Tuning a minibinder against an actinomycete DUF402 protein

We start with a 64-residue minibinder that rests its first and third helices against the strands and a neighbouring loop of its target, a DUF402 domain-containing protein from Actinomycetes. Every structure and effect here comes from computer prediction, with nothing measured at the bench.

Here is the target: MSERHGFLGPLGQVDGHWVVGNYPHPGRAWLTFRKDGIYQHTRKAEEQLIPWSRFMLFNRFTLGAKYPSKGQYGVRALFFGGARGYLHVTLRHPYEDWLLTFDGHPHRYTLTDMLLFEALLASTINDGEAHRLGDGDWLRRAVEHLTRERPRTTHRIRKAVKEAREL

And here is the starting design: MTKEEKEAFLKFFIKKMKEAIKNGDPRYPGVTEETFDEQVEEFEEALEKGEDAAIKVMKKYLAR

Modelled complex:
């Protein structure tokens, strides 16, 4: 099976799990997308569940200051991020900002792959459908659609993500 | 939304607005001491319509 079919930026399916980051590298942080929420695995091998019901708003996604990236991801890392990649969300119950961090990159990512992943996250979370990211079968279909379409413009990216949400 | 949820969200919004003003964050150029009261009032009105309306106001001032 080609690794290109199982990856969208830092998101990939590894050992039957949807993960963000370089799972299961010892001493690294990563995210696991599961049915009940995102599990943040810390560098100390601790896990914390953030349930899908808490996700209110997508704010930012970055690969971190140490990962060479172009455009908005590089600028974000210089002004708002540290050495690690992260997903910045606003959560409810309680209302708070939260950084879901990861610090490992299984490969280098194209700008398009990162924009598609960011758009998928933003669309689902901002429309109250974050729980769909925990549906492994749907997520596989969405990733396959987005990688097959390979949109090059903001408009086409939005359209492709909208189509993926209809699957 | 319950009364408690509205109060919590309002407190969160005010905290974010004050941080933006204090830090002079260039991402939120329309958030100033002069506009603060009007923007909080707009958010309060949105809270009475529901969480989605309040989120829209928060995005308007704090997301870009």
């Amino acid at each position: 099976m080609s690794e290109r079919h199982g990856f969208l930026g830092p998101l990939g399916q590894v050992d039957g799990h949807w993960v963000v980051g370089n799972y299961p590298h010892p001493g690294r942080a990563w995210l696991t997308f599961r049915k009940d929420g995102i599990y943040q695995h810390t560098r100390k091998a601790e896990e914390q569940l953030i349930p899908w019901s808490r996700f209110m708003l997508f704010n930012r996604f970055t690969l971190g200051a140490k990962y060479p990236s172009k455009g908005q991801y590089g600028v974000r890392a210089l002004f708002f991020g540290g050495a690690r990649g992260y997903l910045h969300v606003t959560l409810r119950h309680p209302y708070e900002d939260w950084l879901l961090t990861f610090d490992g990159h299984p490969h280098r990512y194209t700008l398009t792959d990162m924009l598609l992943f960011e758009a998928l996250l933003a669309s689902t979370i901002n429309d109250g459908e974050a729980h769909r990211l925990g549906d492994g079968d749907w997520l596989r279909r969405a990733v396959e659609h987005l990688t097959r379409e390979r949109p090059r413009t903001t408009h086409r990216i939005r359209k492709a993500v909208k189509e993926a949400r209809e699957l | 939304m319950t009364k408690e949820e509205k109060e919590a969200f309002l407190k969160f919004f005010i905290k974010k607005m004050k941080e933006a003003i204090k830090n002079g964050d260039p991402r939120y150029p329309g958030v100033t001491e002069e506009t603060f009261d009007e923007q909080v009032e707009e958010f309060e009105e949105a809270l009475e319509k529901g969480e989605d309306a309040a989120i829209k106001v928060m995005k308007k001032y704090l997301a870009r």

From the binder's helix 1, A8, F9 and F12 gather around target Y95, while K16 forms a salt bridge with target D97. From helix 3, I55, M58 and K59 cover target M56 and L57, and E51 pairs with target R92. The binder's loop residue R27 sits near another positive charge, target R60. Each round mutates the current lead, the best design so far, and residues belong to the binder unless I assign them to the target.

Round 1. We begin with F12→S in helix 1, where the phenylalanine lies against target T90, Y95 and E96. The mutation is predicted to destabilize the complex severely, and no reliable pose emerges. Serine is probably too small and polar to replace a ring that spans three target residues.

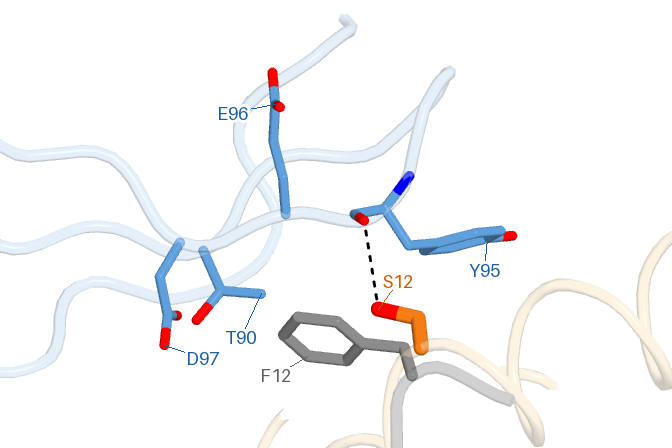
F12→S beside target T90, Y95, E96 and D97, with the old side chain in gray, the new one in orange and the target's residues in blue. The close-ups each come from a single predicted structure, whose polar contacts are dashed; the discussion ignores those that don't recur across predictions.

Round 2. Next comes M1→L/I55→T. The terminal methionine only grazes target Y95, while I55 rests on target M56. Strong destabilization is predicted, and the binder cannot be placed with confidence. I suspect the loss of hydrophobic surface at position 55, though the two mutations are not separated.

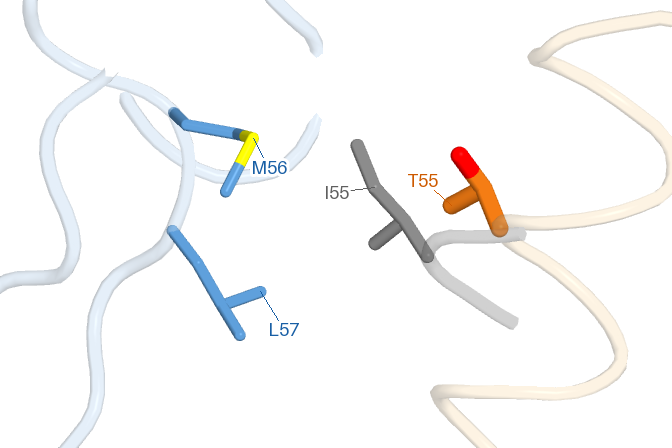
I55→T overlaid on the lead's pose, near target M56 and L57.

Round 3. F9→Y adds a hydroxyl to a helix 1 ring that contacts target M56 and Y95. That one addition is predicted to destabilize the complex greatly. We have no trustworthy pose to inspect, but a snug, nonpolar site may offer the hydroxyl neither room nor a partner.

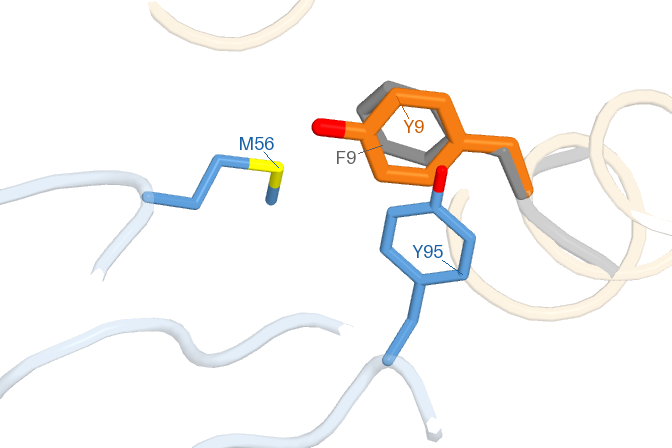
F9→Y overlaid on the lead's pose, near target M56 and Y95.

Round 4. M1→V/M58→V changes one methionine that brushes target Y95 and another, in helix 3, that leans on target L57. The pair is predicted to destabilize the complex. V1 makes no lasting contact, while V58 still reaches target L57. Valine is shorter and less comfortable in a helix, and either property could matter.

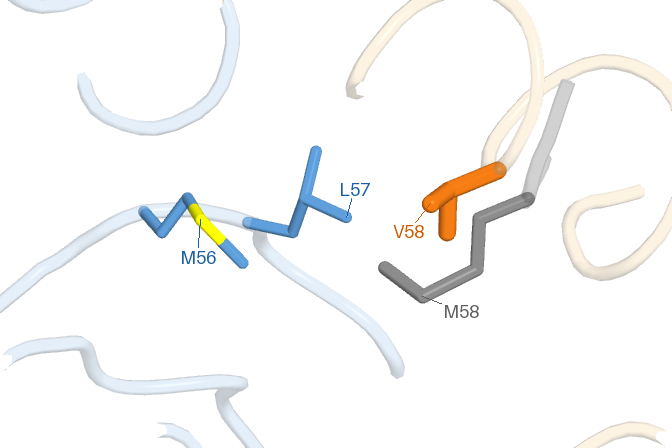
M58→V with target M56 and L57.

Round 5. With I55→F, an aromatic ring replaces the isoleucine over target M56. Predicted stability is essentially unchanged, so the starting design remains the current lead. The pose shifts, F55 touches target M56 and L57, and R27 gains a hydrogen bond to the backbone of target N59. The site seems to tolerate extra hydrophobic bulk without rewarding it.

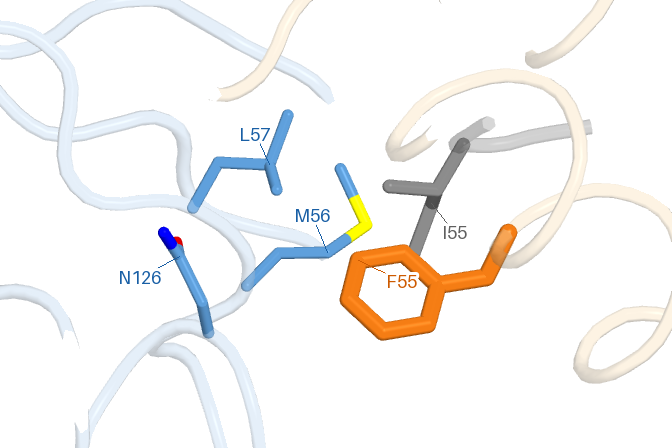
I55→F with target M56, L57 and N126.

Round 6. L62→F/R64→N alters the end of helix 3 and the tail beyond it, where neither residue has a steady target contact. Together they are predicted to stabilize the complex, and both carry forward. F62 lightly touches target L57 and N59, and N64 also brushes target N59. The ring may extend the hydrophobic patch, although such faint contacts explain little.

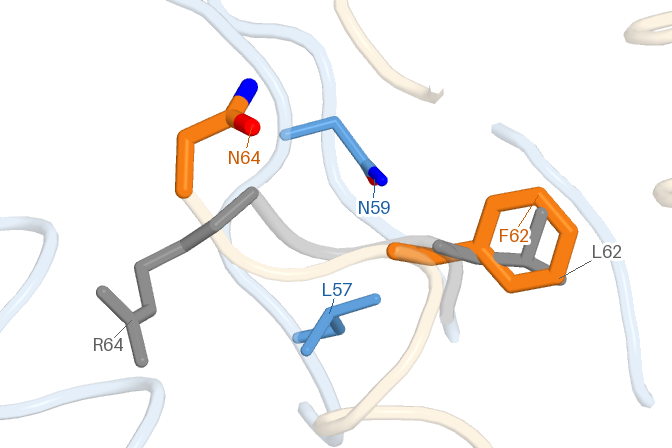
L62→F/R64→N near target L57 and N59, with the old binder overlaid on the new pose.

Round 7. Now consider A8→R/K16→E/R27→K. A8 sits against target Y95, K16 pairs with target D97, and R27 lies near target R60. The prediction is a sharply destabilized complex with no dependable pose. Reversing the charge at position 16 plausibly turns attraction into repulsion, though a bulky arginine at position 8 could also contribute.

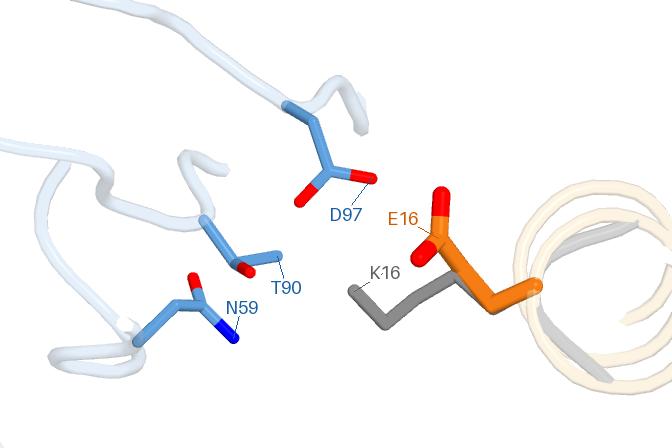
K16→E overlaid on the lead's pose, near target N59, T90 and D97.

Round 8. Both mutations in E5→S/K18→R fall in helix 1. E5 skims target H93 and Y95, and K18 has no consistent partner on the target. The combination is predicted to destabilize the complex heavily, leaving the pose uncertain. Those sparse contacts do not account for so large an effect.

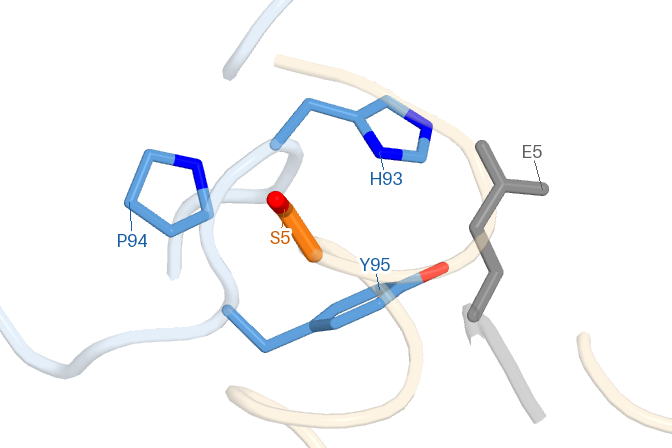
E5→S overlaid on the lead's pose, near target H93, P94 and Y95.

Round 9. F9→Y/I55→D/K59→G involves both contact helices. F9 and I55 share target M56, while K59 lies along target L57 and N126 and hydrogen-bonds to the latter's backbone. Severe destabilization is predicted, with no convincing placement of the binder. F9→Y was damaging alone, and a charge against methionine and a flexible glycine within a helix probably add to the trouble.

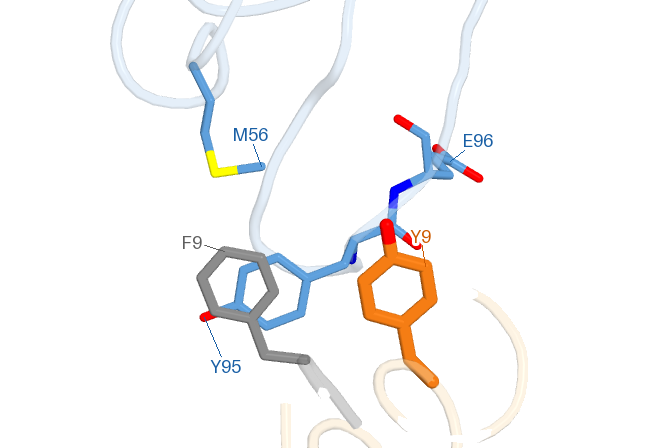
F9→Y overlaid on the lead's pose, near target M56, Y95 and E96.

Round 10. E51→N/D52→N/F62→V stays within helix 3. E51 forms a salt bridge with target R92 and hydrogen-bonds to target H93 and Y95; D52 has no steady contact, and F62 grazes target L57 and N59. The set is predicted to destabilize the complex strongly. N51 just reaches target R92 and Y95, V62 loses touch, and K59 gives up its hydrogen bond, although I55 gains target L57. Losing the glutamate's network and losing the ring are both plausible causes.

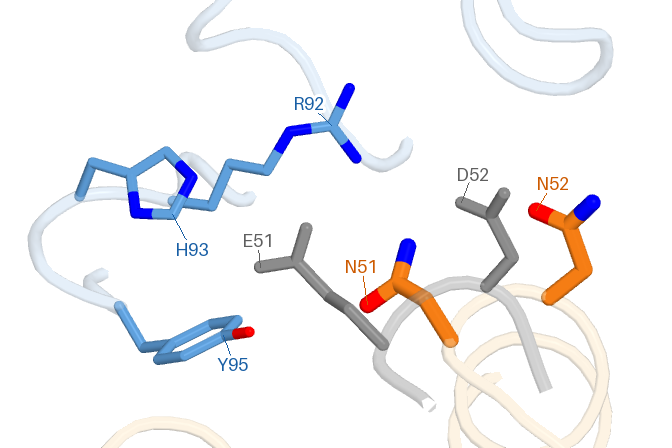
E51→N/D52→N with target R92, H93 and Y95.

Round 11. F62→M changes only the ring at the edge of target L57 and N59. Methionine here is predicted to destabilize the complex. It keeps a faint contact with target N59 alone, while F12 loses a contact with target D97 and E51 its hydrogen bond to target H93. Perhaps the ring helps seat the wider interface.

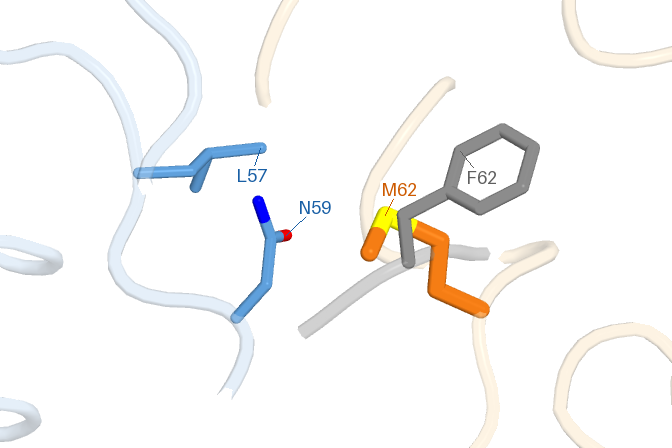
F62→M with target L57 and N59.

Round 12. F12→K/E51→K introduces two lysines. F12 covers target T90 and Y95 through D97, and E51 engages target R92, H93 and Y95. The complex is predicted to be greatly destabilized, and no pose is credible. A likely reading is that one lysine removes aromatic packing while the other repels target R92.

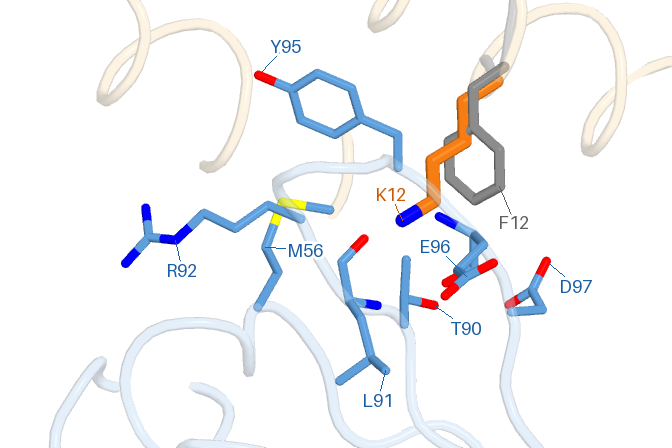
F12→K overlaid on the lead's pose, among target M56, T90, L91, R92, Y95, E96 and D97.

Round 13. In F9→I/K59→Q, we replace the ring touching target M56 and Y95 and the lysine touching target L57 and N126. This is predicted to destabilize the complex. Q59 retains target L57 and the backbone hydrogen bond to target N126, but I9 reaches only target Y95, and E51 loses its bond to target H93. The missing methionine contact may be part of the cost.

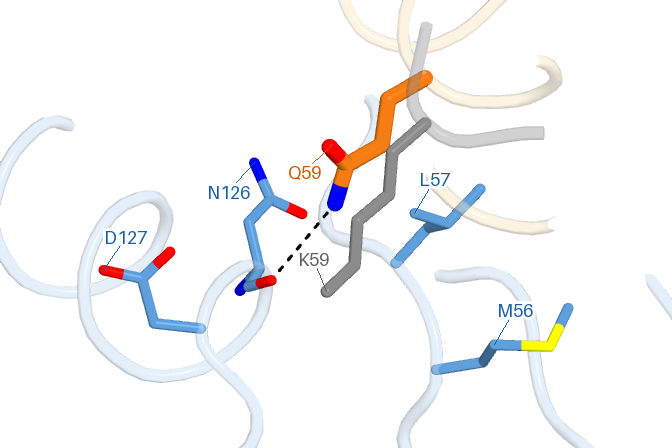
K59→Q with target M56, L57, N126 and D127.

Round 14. Y28→N shrinks a loop residue that makes a glancing contact with target N59. The predicted stability of the complex holds about level, and the current lead keeps its tyrosine. N28 has no persistent target contact, which suggests the ring contributes little in this design.

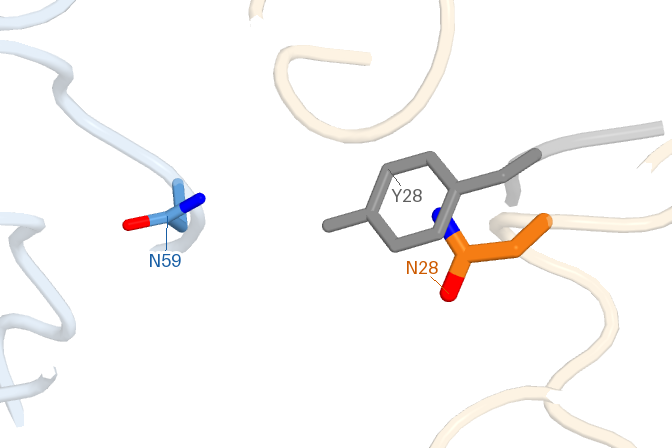
Y28→N with target N59.

Round 15. F12→Y/K59→P modifies the ring over target T90 and Y95 through D97, along with the lysine bonded to target N126. The pair is predicted to destabilize the complex. In a shifted pose, Y12 keeps its packing and adds hydrogen bonds to target T90 and D97, and K16 and I55 gain packing too. However, P59 disengages and E51 loses its bond to target H93. Proline may distort helix 3, so we cannot judge the tyrosine by itself.

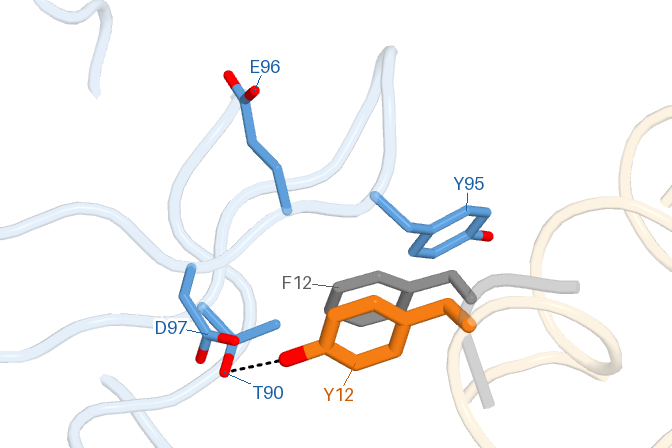
F12→Y with target T90, Y95, E96 and D97.

Round 16. A8→I/R27→H/M58→F changes the alanine on target Y95, the arginine near target R60 and the methionine on target L57. The trio is predicted to stabilize the complex and becomes the current lead. I8 stays on target Y95, H27 rests against target R60, and both H27 and Y28 hydrogen-bond to that arginine. F58 spreads across target M56, L57 and T90, although F12 loses target D97 and K59 loses target L57. Relief of charge repulsion and broader hydrophobic coverage could each explain the gain.

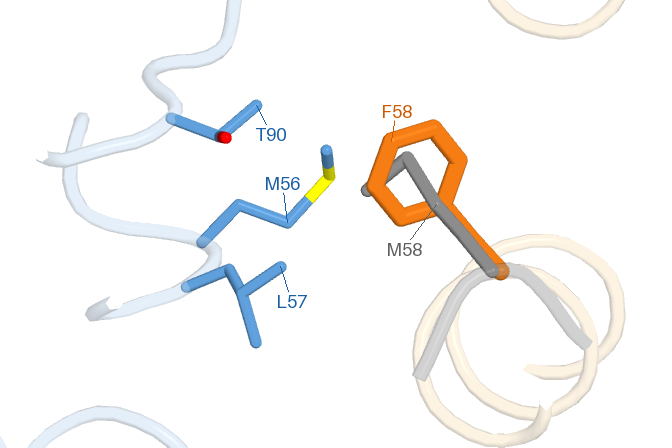
M58→F with target M56, L57 and T90.

Round 17. I8→A returns the residue lying on target Y95 to its original identity. The reversal is predicted to stabilize the complex further, so alanine carries forward. A8 now only skims target Y95, and F12 regains target D97. A small side chain may let helix 1 settle better, and the previous gain probably came from H27, F58 or both.

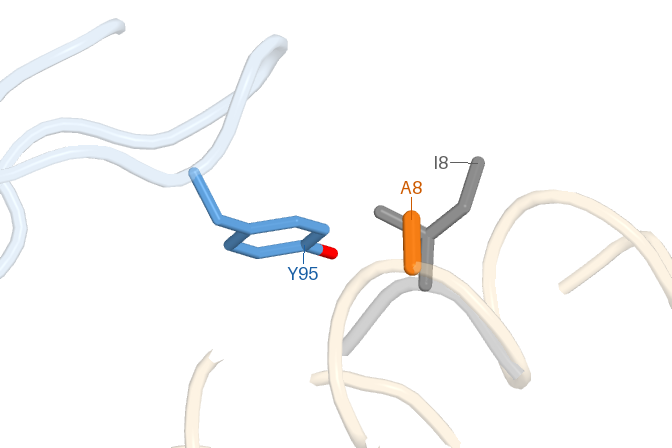
I8→A with target Y95.

Round 18. F9→V puts a small branched side chain in place of the ring bridging target M56 and Y95. Destabilization of the complex is predicted. V9 keeps only target Y95, H27 lets go of target R60, and F58 loses target T90. New hydrogen bonds from K16 and H27 to target N59, and a salt bridge from D25 to target R60, apparently do not compensate. Like isoleucine, valine seems too short to span this site.

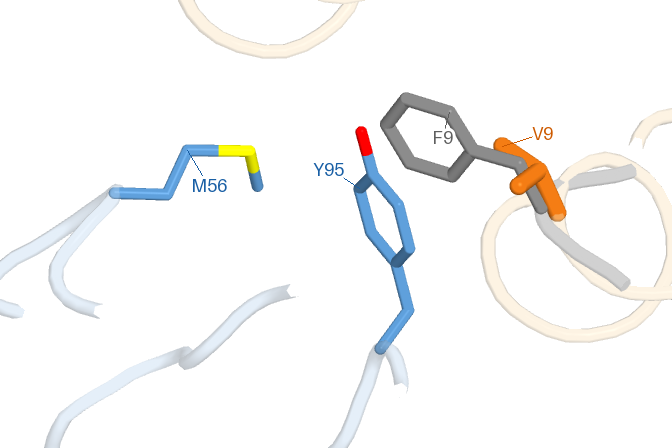
F9→V with target M56 and Y95.

Round 19. F62→L restores the starting leucine where phenylalanine lightly meets target L57 and N59. This is predicted to destabilize the complex strongly, so F62 stays. L62 makes no steady contact, and K59 loses its packing against target N126. The ring may support the end of helix 3, although its own slight contacts do not explain the size of the effect.

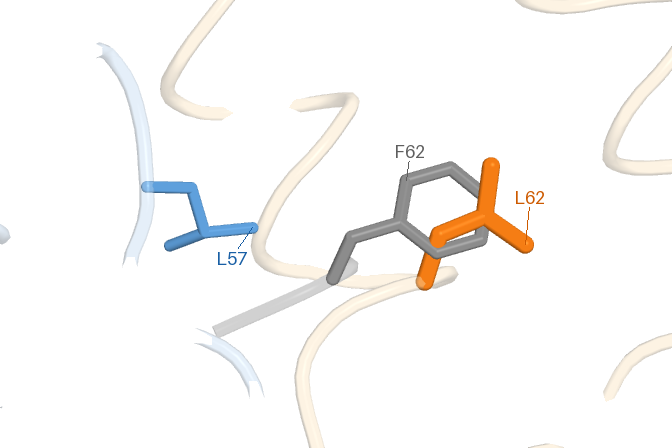
F62→L with target L57.

The best design overall is the one from round 17, carrying R27→H/M58→F/L62→F/R64→N. Its interface is modelled with confidence, and its complex is predicted to be far more stable than the one we started with.

Here is its sequence: MTKEEKEAFLKFFIKKMKEAIKNGDPHYPGVTEETFDEQVEEFEEALEKGEDAAIKVFKKYFAN

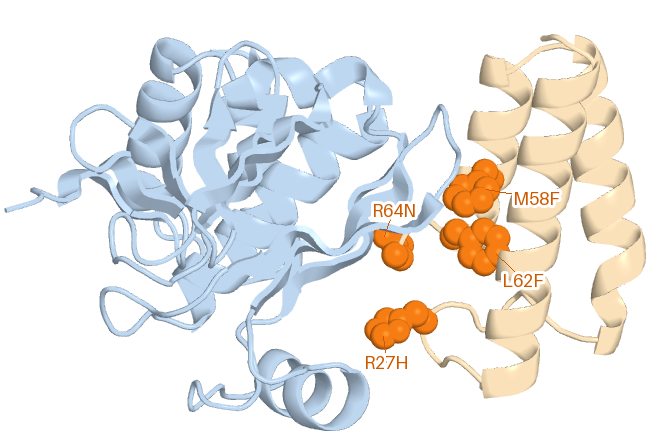
The whole final complex, with the target in pale blue, the binder in pale orange and the side chains that differ from the start as orange spheres.

So what does this target want from a binder? On helix 1, the predictions favor phenylalanine at position 9, bridging target M56 and Y95, and at position 12, covering target T90 and Y95 through D97. Alanine is preferred to isoleucine at position 8. On helix 3, they favor a hydrophobic face over target M56 and L57, with isoleucine or phenylalanine at 55 and phenylalanine at 58 and 62. The case for F62 rests on single mutations, whereas F58 was introduced only alongside other changes.

Around that core, the favored designs match the target's polar groups: K16 meets target D97, E51 meets target R92, H93 and Y95, and K59 meets the backbone of target N126. Opposite target R60, they place the hydrogen-bonding H27 and Y28. Positions 16, 27, 51 and 59 were never changed alone, so their individual roles remain inferences.

The predictions argue against shrinking either helix 1 ring, adding a hydroxyl at position 9, or trading the ring at 62 for leucine or methionine. More tentatively, they disfavor polar residues at 55, reversed charges at 16 and 51, and glycine or proline at 59. They also suggest care at the rim of the interface, where a residue that hardly touches the target can still matter greatly to predicted stability.